# Reading mutations in a minibinder against a DUF4280 protein

The target, a DUF4280 domain-containing protein from Eubacteriales: MKDKLETVDGVALSCSMGSCSCCLKVPASRSTDEEGKRQATVMDYKPGVNITSFGTCTRMTPPQPCVPVVLIPWMIKDKKIKMNGDIALSDQCVLSCLCGGVIGLDNI

The starting minibinder, 89 residues long: SELDEYVNMFSDYMYKLMLAMIDTEEYKHLSDEELKKRFKPFLIDMMKRLFKAMVPDASEDMVERFDERMEENFDKVVDKVIEERKKRQ

A model of the two together, with the target as the first chain:
């Protein structure tokens, strides 16, 4: 019943190996929707720009500070979505971190 | 089949991820054989974990079948990556 998240600037993200969530940052230059919100896309995946840190990473032994290593955009489940910059991020999207974590929307 | 669709989707993703990884300092100087050795356990495990995250209601049997299919596809995917790396040299 709570399966519909708004995927906009500030949506919470989690990492499977992380100690805390972080908020997705959508660039300020992005157009707003009818409600004045900046919609997230699959291109919002870059460390230091769209994604900051999930605290510590337990994939490593001993655990280390989380410095996400993300090389390619969010993976989408439904390939019907166009790839010309219109592809909205959804709560089914997943993202790989090369430190070993899986990043997704933090469903509440 | 639904499983076939996921295997194709994740194999394509694995290909793109490998292409990005070979450009990084950690991997760009590795031989073909060292790439295969480093990639296989890491990426097969990663694809399995991504699959479980994307399809959380998948049965244990479906996850195991997915894992088996990705193992079977690994050599084909990495060989395509290695061939692409040679073209870029």
């Amino acid at each position: 019943m709570k399966d519909k998240l708004e995927t906009v600037d500030g949506v919470a993200l989690s990492c499977s190996m992380g100690s805390c969530s972080c908020c997705l940052k959508v660039p300020a230059s992005r157009s707003t929707d009818e409600e004045g919100k900046r919609q997230a896309t699959v291109m919002d995946y870059k460390p230091g720009v769209n994604i900051t840190s999930f605290g510590t990473c337990t994939r490593m032994t001993p655990p280390q500070p989380c410095v996400p290593v993300v090389l390619i955009p969010w993976m989408i489940k439904d390939k019907k979505i166009k790839m010309n910059g219109d592809i909205a991020l959804s709560d089914q999207c997943v993202l790989s971190c090369l430190c070993g974590g899986v990043i997704g929307l933090d469903n509440i | 089949s639904e499983l076939d669709e996921y295997v194709n989707m994740f194999s394509d993703y694995m290909y793109k991820l490998m292409l990005a990884m070979i450009d990084t300092e950690e991997y760009k100087h590795l031989s073909d054989e060292e790439l295969k050795k480093r990639f296989k356990p890491f990426l097969i495990d990663m694809m399995k974990r991504l699959f479980k995250a994307m399809v959380p209601d998948a049965s244990e049997d479906m996850v195991e079948r997915f894992d088996e299919r990705m193992e079977e596809n690994f050599d084909k995917v990495v060989d395509k990556v290695i061939e692409e790396r040679k073209k870029r040299q």

The target site combines strand residues, including S96, G100 and V102, with loop residues such as R59, L71, I72, M75, K77, V94 and L98. The binder meets it mainly with helices 1 and 2. All structures and binding effects here are computed, and none has been tested experimentally. Each candidate is compared with the running best, initially the starting design.

## Candidate 1

Q: Binder T24, in a loop, rests against target L71. What verdict would you give T24→L for predicted binding?

A: Neutral; predicted binding is flat. Leucine touches the same L71, so the larger nonpolar side chain seems to add little. The starting design remains the running best.

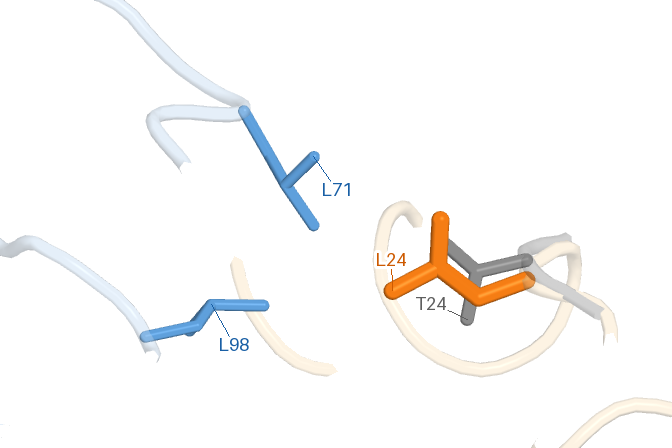
T24→L near target L71 and L98, with the old side chain gray, the new one orange and target residues blue. Here and below, any dashes link polar atoms that lie close in one sampled model; only those that persist from model to model count as bonds in the text.

## Candidate 2

Q: Binder M9 and L17, on helix 1, touch target M75 and the I72/L98 pair respectively; F42, on helix 2, touches L98. Imagine a version with M9→E, L17→F and F42→Y. How would its predicted affinity compare?

A: Lower than the running best's. E9 trades M75 for a salt bridge with target K79, F17 additionally reaches L71 and S96, and Y42 adds a hydrogen bond to the L98 backbone. The added contacts do not explain the decline, and no single mutation can be blamed.

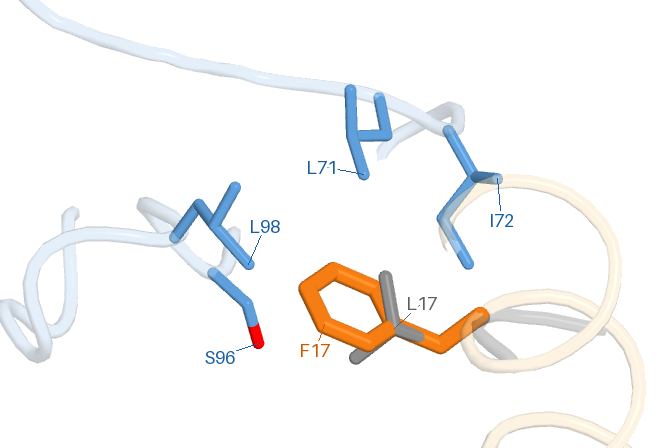
L17→F with target L71, I72, S96 and L98.

## Candidate 3

Q: Binder D45, on helix 2, forms a salt bridge with target R59. Assume D45→P is introduced. Is binding predicted to drop?

A: No, it is predicted to stay level. The salt bridge disappears, and binder M46 shifts from target G100 to L98. That charge pair appears dispensable, though proline brings no advantage and is not kept.

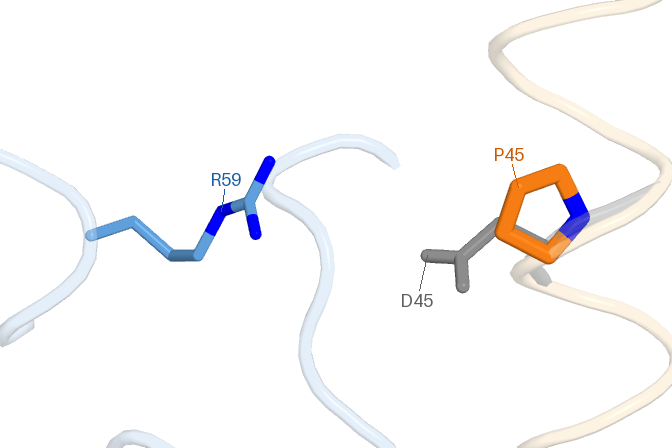
D45→P with target R59.

## Candidate 4

Q: Binder E83, on helix 3, has no lasting contact with the target. Would E83→A hurt predicted binding?

A: No, it likely has no real effect. Alanine also stays clear of the target, which probably explains the unchanged prediction. The running best stands.

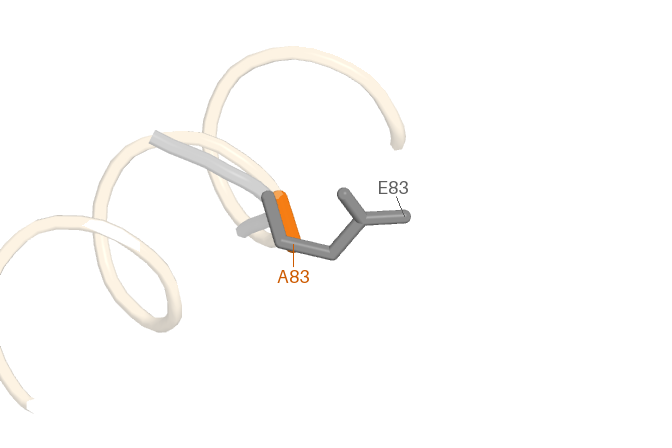
E83→A, with no target residue close enough to draw.

## Candidate 5

Q: Binder M54, on helix 2, lies against target M75, K77 and V94. Is the M54→V variant predicted to bind more strongly than the running best?

A: No, it is predicted to be weaker. Valine keeps K77 and V94 but loses M75, while binder M46 moves from target G100 to L98. A short, branched side chain probably cannot span this patch as flexible methionine does.

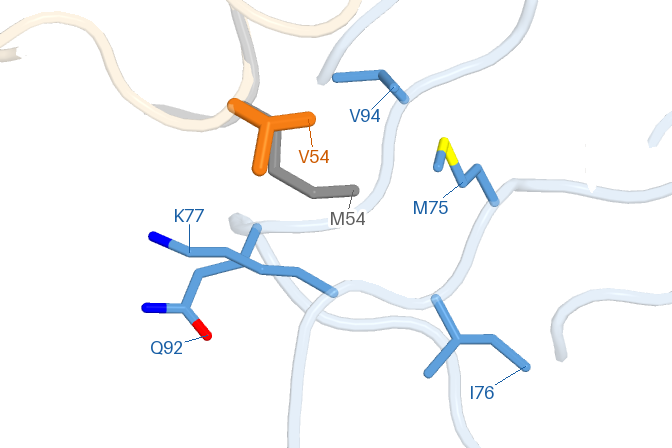
M54→V with target M75, I76, K77, Q92 and V94.

## Candidate 6

Q: Binder L43, on helix 2, does not consistently touch the target. Does the L43→A variant retain less predicted affinity?

A: No, it is predicted to retain about the same. Alanine makes no contact either, and binder L17 loses touch with target L98 at no evident cost. The mutation is not kept.

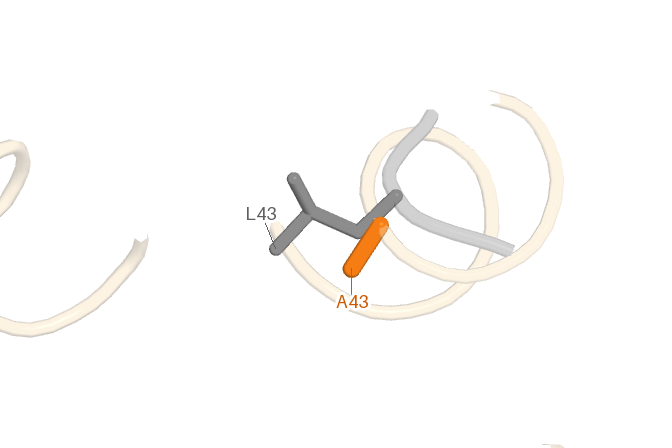
L43→A, with no target residue near enough to show.

## Candidate 7

Q: Binder F10, on helix 1, touches target M75, loop residue T24 touches L71, and K36, on helix 2, has no regular partner on the target. What verdict would you give F10→H, T24→V and K36→R together?

A: Neutral; predicted binding holds steady. Histidine keeps the M75 contact, valine only grazes L71, and arginine stays off the target. One ring may substitute for another at position 10, although offsetting effects are possible. None of these is carried forward here.

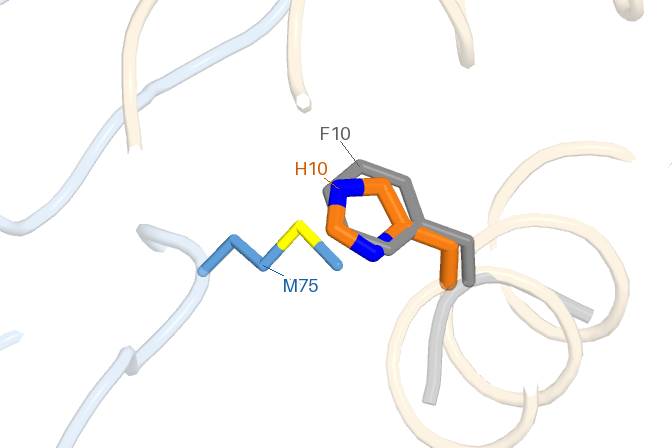
F10→H with target M75.

## Candidate 8

Q: Binder L17 touches target I72 and L98. On helix 2, M46 lies against S96 and G100, and A53 brushes V94 and V102. Imagine L17→M, M46→Q and A53→P combined. How would affinity compare?

A: Predicted affinity is far lower. M17 adds an S96 contact, Q46 hydrogen-bonds to S96 and the C97 backbone, and P53 remains peripheral. Binder M54 gains a backbone hydrogen bond to K77 but loses V94, and binder Y13 loses its hydrogen bond to S96. Glutamine may compete with Y13, or proline may distort helix 2; the combination cannot separate these explanations.

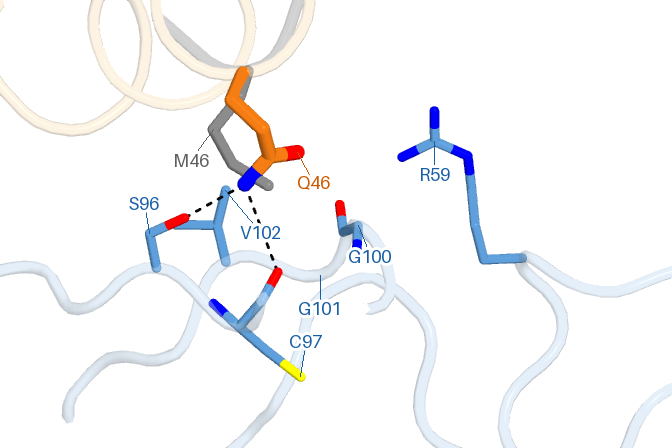
M46→Q with target R59, S96, C97, G100, G101 and V102.

## Candidate 9

Q: Binder F10 meets target M75, L17 meets I72 and L98, and M46 meets S96 and G100. Assume F10→Q, L17→Y and M46→Y are introduced. Is binding predicted to drop?

A: Yes, it is predicted to drop sharply. The binder cannot be placed reliably, so its new contacts are unknown. Two bulky tyrosines might crowd the surface around target S96, but losing the ring at binder position 10 could also contribute.

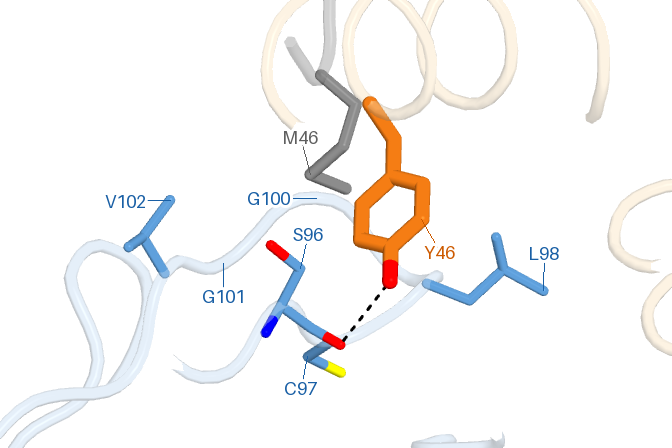
M46→Y with target S96, C97, L98, G100, G101 and V102.

## Candidate 10

Q: Binder M54 spans target M75, K77 and V94. Would M54→Y hurt predicted binding?

A: Yes, it is predicted to hurt. Tyrosine keeps K77 and V94 and hydrogen-bonds to the I76 backbone, but loses M75, just as valine does. With both a smaller and a larger replacement faring worse, methionine's flexible fit against M75 seems to be what matters.

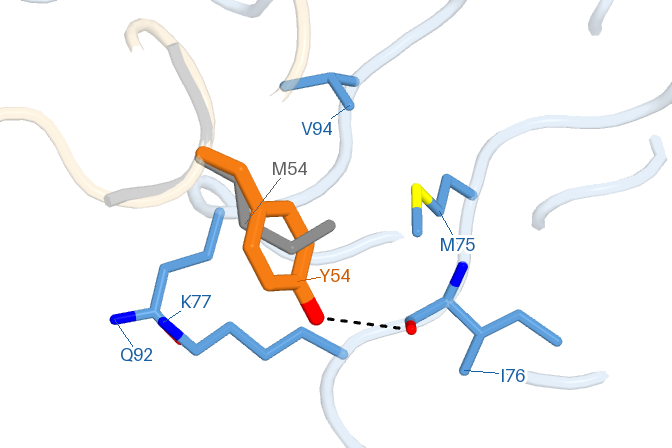
M54→Y with target M75, I76, K77, Q92 and V94.

## Candidate 11

Q: Binder A20, on helix 1, touches target L71. On helix 2, F42 touches L98, and L50 touches V94, S96 and V102. Is a variant with A20→L, F42→R and L50→F predicted to be stronger?

A: No, it is predicted to be much weaker, and no trustworthy bound arrangement emerges. Extra bulk at positions 20 and 50 could prevent a close fit, while arginine puts a charge beside nonpolar L98. Any of these could be responsible.

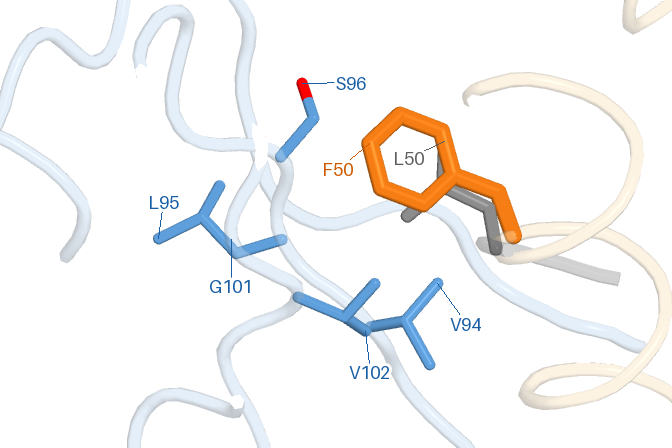
L50→F with target V94, L95, S96, G101 and V102.

## Candidate 12

Q: Binder A53, on helix 2, only skims target V94 and V102. Does the A53→S variant retain less predicted affinity?

A: No, the prediction is about the same. Serine skims the same valines, suggesting that this edge position has room for a small hydroxyl but gains nothing from it. Alanine stays.

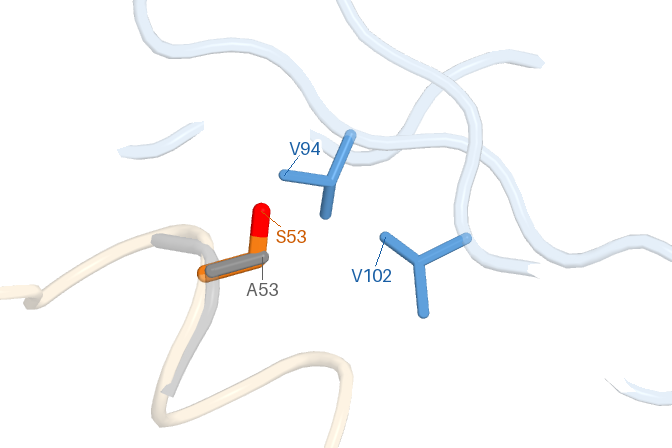
A53→S with target V94 and V102.

## Candidate 13

Q: Binder Y13, on helix 1, nestles against target I72, M75 and S96 and hydrogen-bonds to S96. What verdict would you give Y13→D?

A: Strongly unfavourable; predicted binding goes far down, and the binder's placement becomes uncertain. Tyrosine offers both a broad nonpolar face and a hydroxyl. Aspartate is probably too short to replace either, and would bring a charge into a largely nonpolar patch.

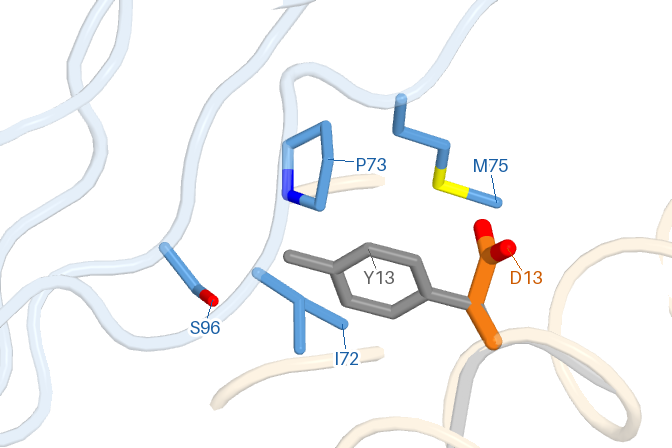
Y13→D laid onto the earlier design's pose, with target I72, P73, M75 and S96.

## Candidate 14

Q: Binder Y6, on helix 1, leans against target K77. Imagine a version that differs only by Y6→D. How would its affinity compare?

A: Predicted affinity is higher. D6 forms a salt bridge with K77, so a complementary charge appears to suit this lysine better than an aromatic ring. The same tyrosine-to-aspartate swap thus has opposite effects at positions 6 and 13. This candidate becomes the running best, and Y6→D is carried forward.

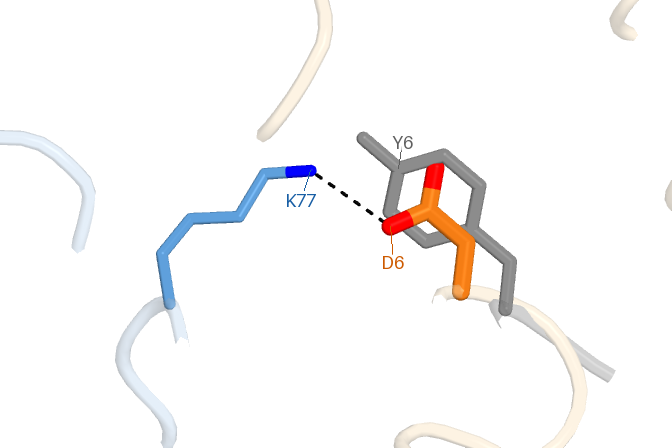
Y6→D with target K77.

## Candidate 15

Q: In the running best, binder T24 only grazes target L71, while P41 on helix 2 and K80 on helix 3 make no persistent target contact. Assume T24→L, P41→A and K80→G are introduced. Is binding predicted to drop?

A: Yes, a large drop is predicted, with no dependable bound pose. The original contacts do not explain it. T24→L alone is neutral in the starting design, so suspicion leans toward the others: removing proline or placing glycine in a helix could alter the binder's own fold.

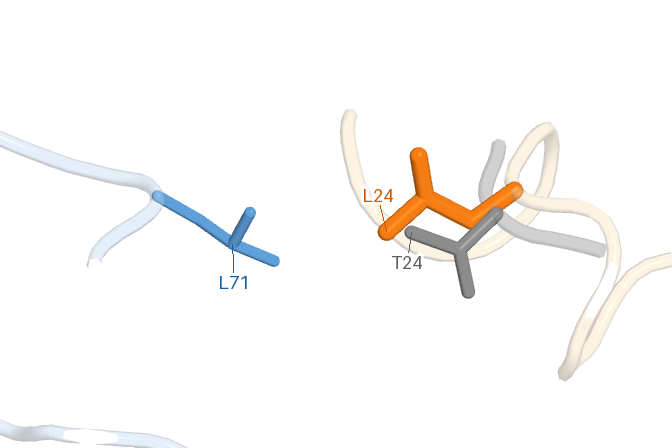
T24→L laid onto the earlier design's pose, with target L71.

## Candidate 16

Q: Binder L17, on helix 1, sits against target I72 and L98. Would L17→H hurt predicted binding?

A: Yes, it is predicted to hurt badly. Histidine keeps both contacts and hydrogen-bonds to S96. However, binder Y13 loses its packing against S96 and its hydrogen bond to that residue's backbone, and binder M46 loses G100. The polar ring seems to disturb its neighbours' fit. Candidates carrying F, M or Y here also fare worse, though each includes other mutations.

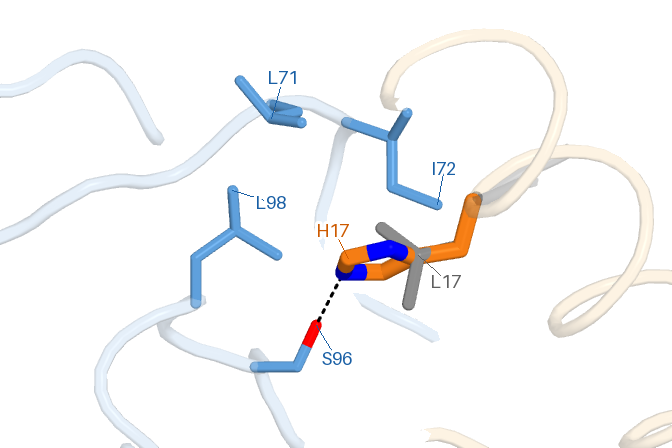
L17→H with target L71, I72, S96 and L98.

## Candidate 17

Q: Binder F10 touches target M75, and L50 touches V94, S96 and V102. Binder E71, on helix 3, has no stable target contact. Is a variant with F10→H, L50→M and E71→K predicted to be stronger than the running best?

A: Yes, it is predicted to be stronger. H10 keeps M75, and binder K71 stays off the target. M50 retains leucine's partners and also reaches M75 and L95. That wider reach is a plausible source of the gain, but no variant isolates it. All three mutations are kept in the new running best.

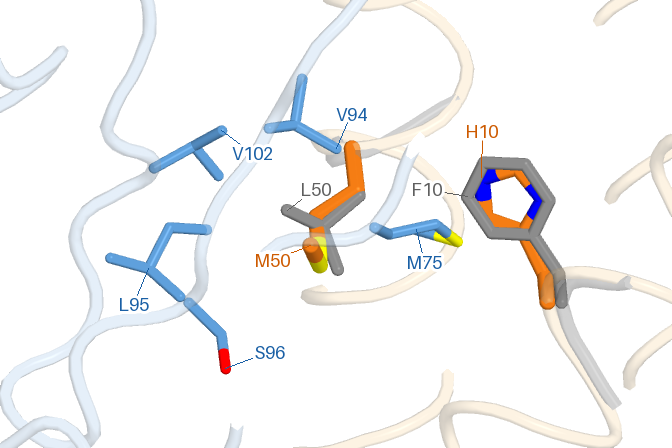
L50→M and F10→H with target M75, V94, L95, S96 and V102.

## The best design

The overall best carries Y6→D, F10→H, L50→M and E71→K. It is predicted to bind far better than the starting design, and its interface is modelled with confidence.

Its sequence: SELDEDVNMHSDYMYKLMLAMIDTEEYKHLSDEELKKRFKPFLIDMMKRMFKAMVPDASEDMVERFDERMKENFDKVVDKVIEERKKRQ

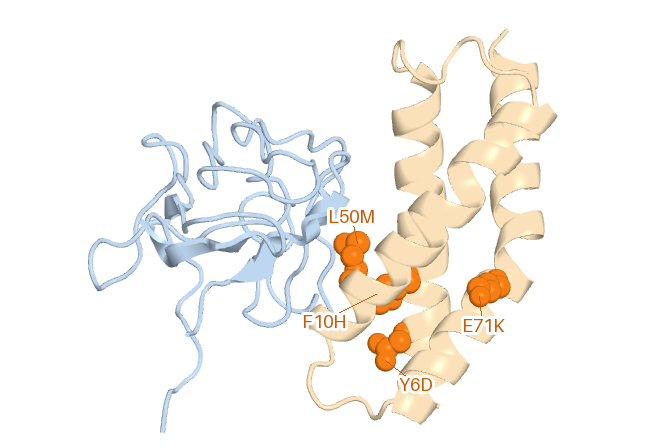
The whole final complex, with the target pale blue, the binder pale orange and the side chains that differ from the start as orange spheres.

## What this target wants from a binder

The predictions favour a mostly nonpolar interface around target S96. Binder position 13 suits tyrosine, whose ring covers I72 and M75 while it hydrogen-bonds to S96. Position 17 suits leucine against I72 and L98, and position 54 suits methionine across M75, K77 and V94. At position 6, they favour aspartate paired with K77.

Methionine at binder position 50 and histidine at 10 belong to the best combination, without individual proof of benefit. A20, F42 and M46 complete the nonpolar surface against target L71, L98 and S96/G100 respectively, but are changed only in groups. Binder positions 24, 43, 45 and 83 tolerate the single mutations tried, and 53 accepts serine.

The predictions argue against aspartate at binder position 13, histidine at 17, and replacements at 54 that give up target M75. They also suggest caution with several bulky additions at once, or with changes that may reshape the binder's helices. A new hydrogen bond is no guarantee of better predicted binding, especially when it comes at the expense of existing contacts with S96 or M75.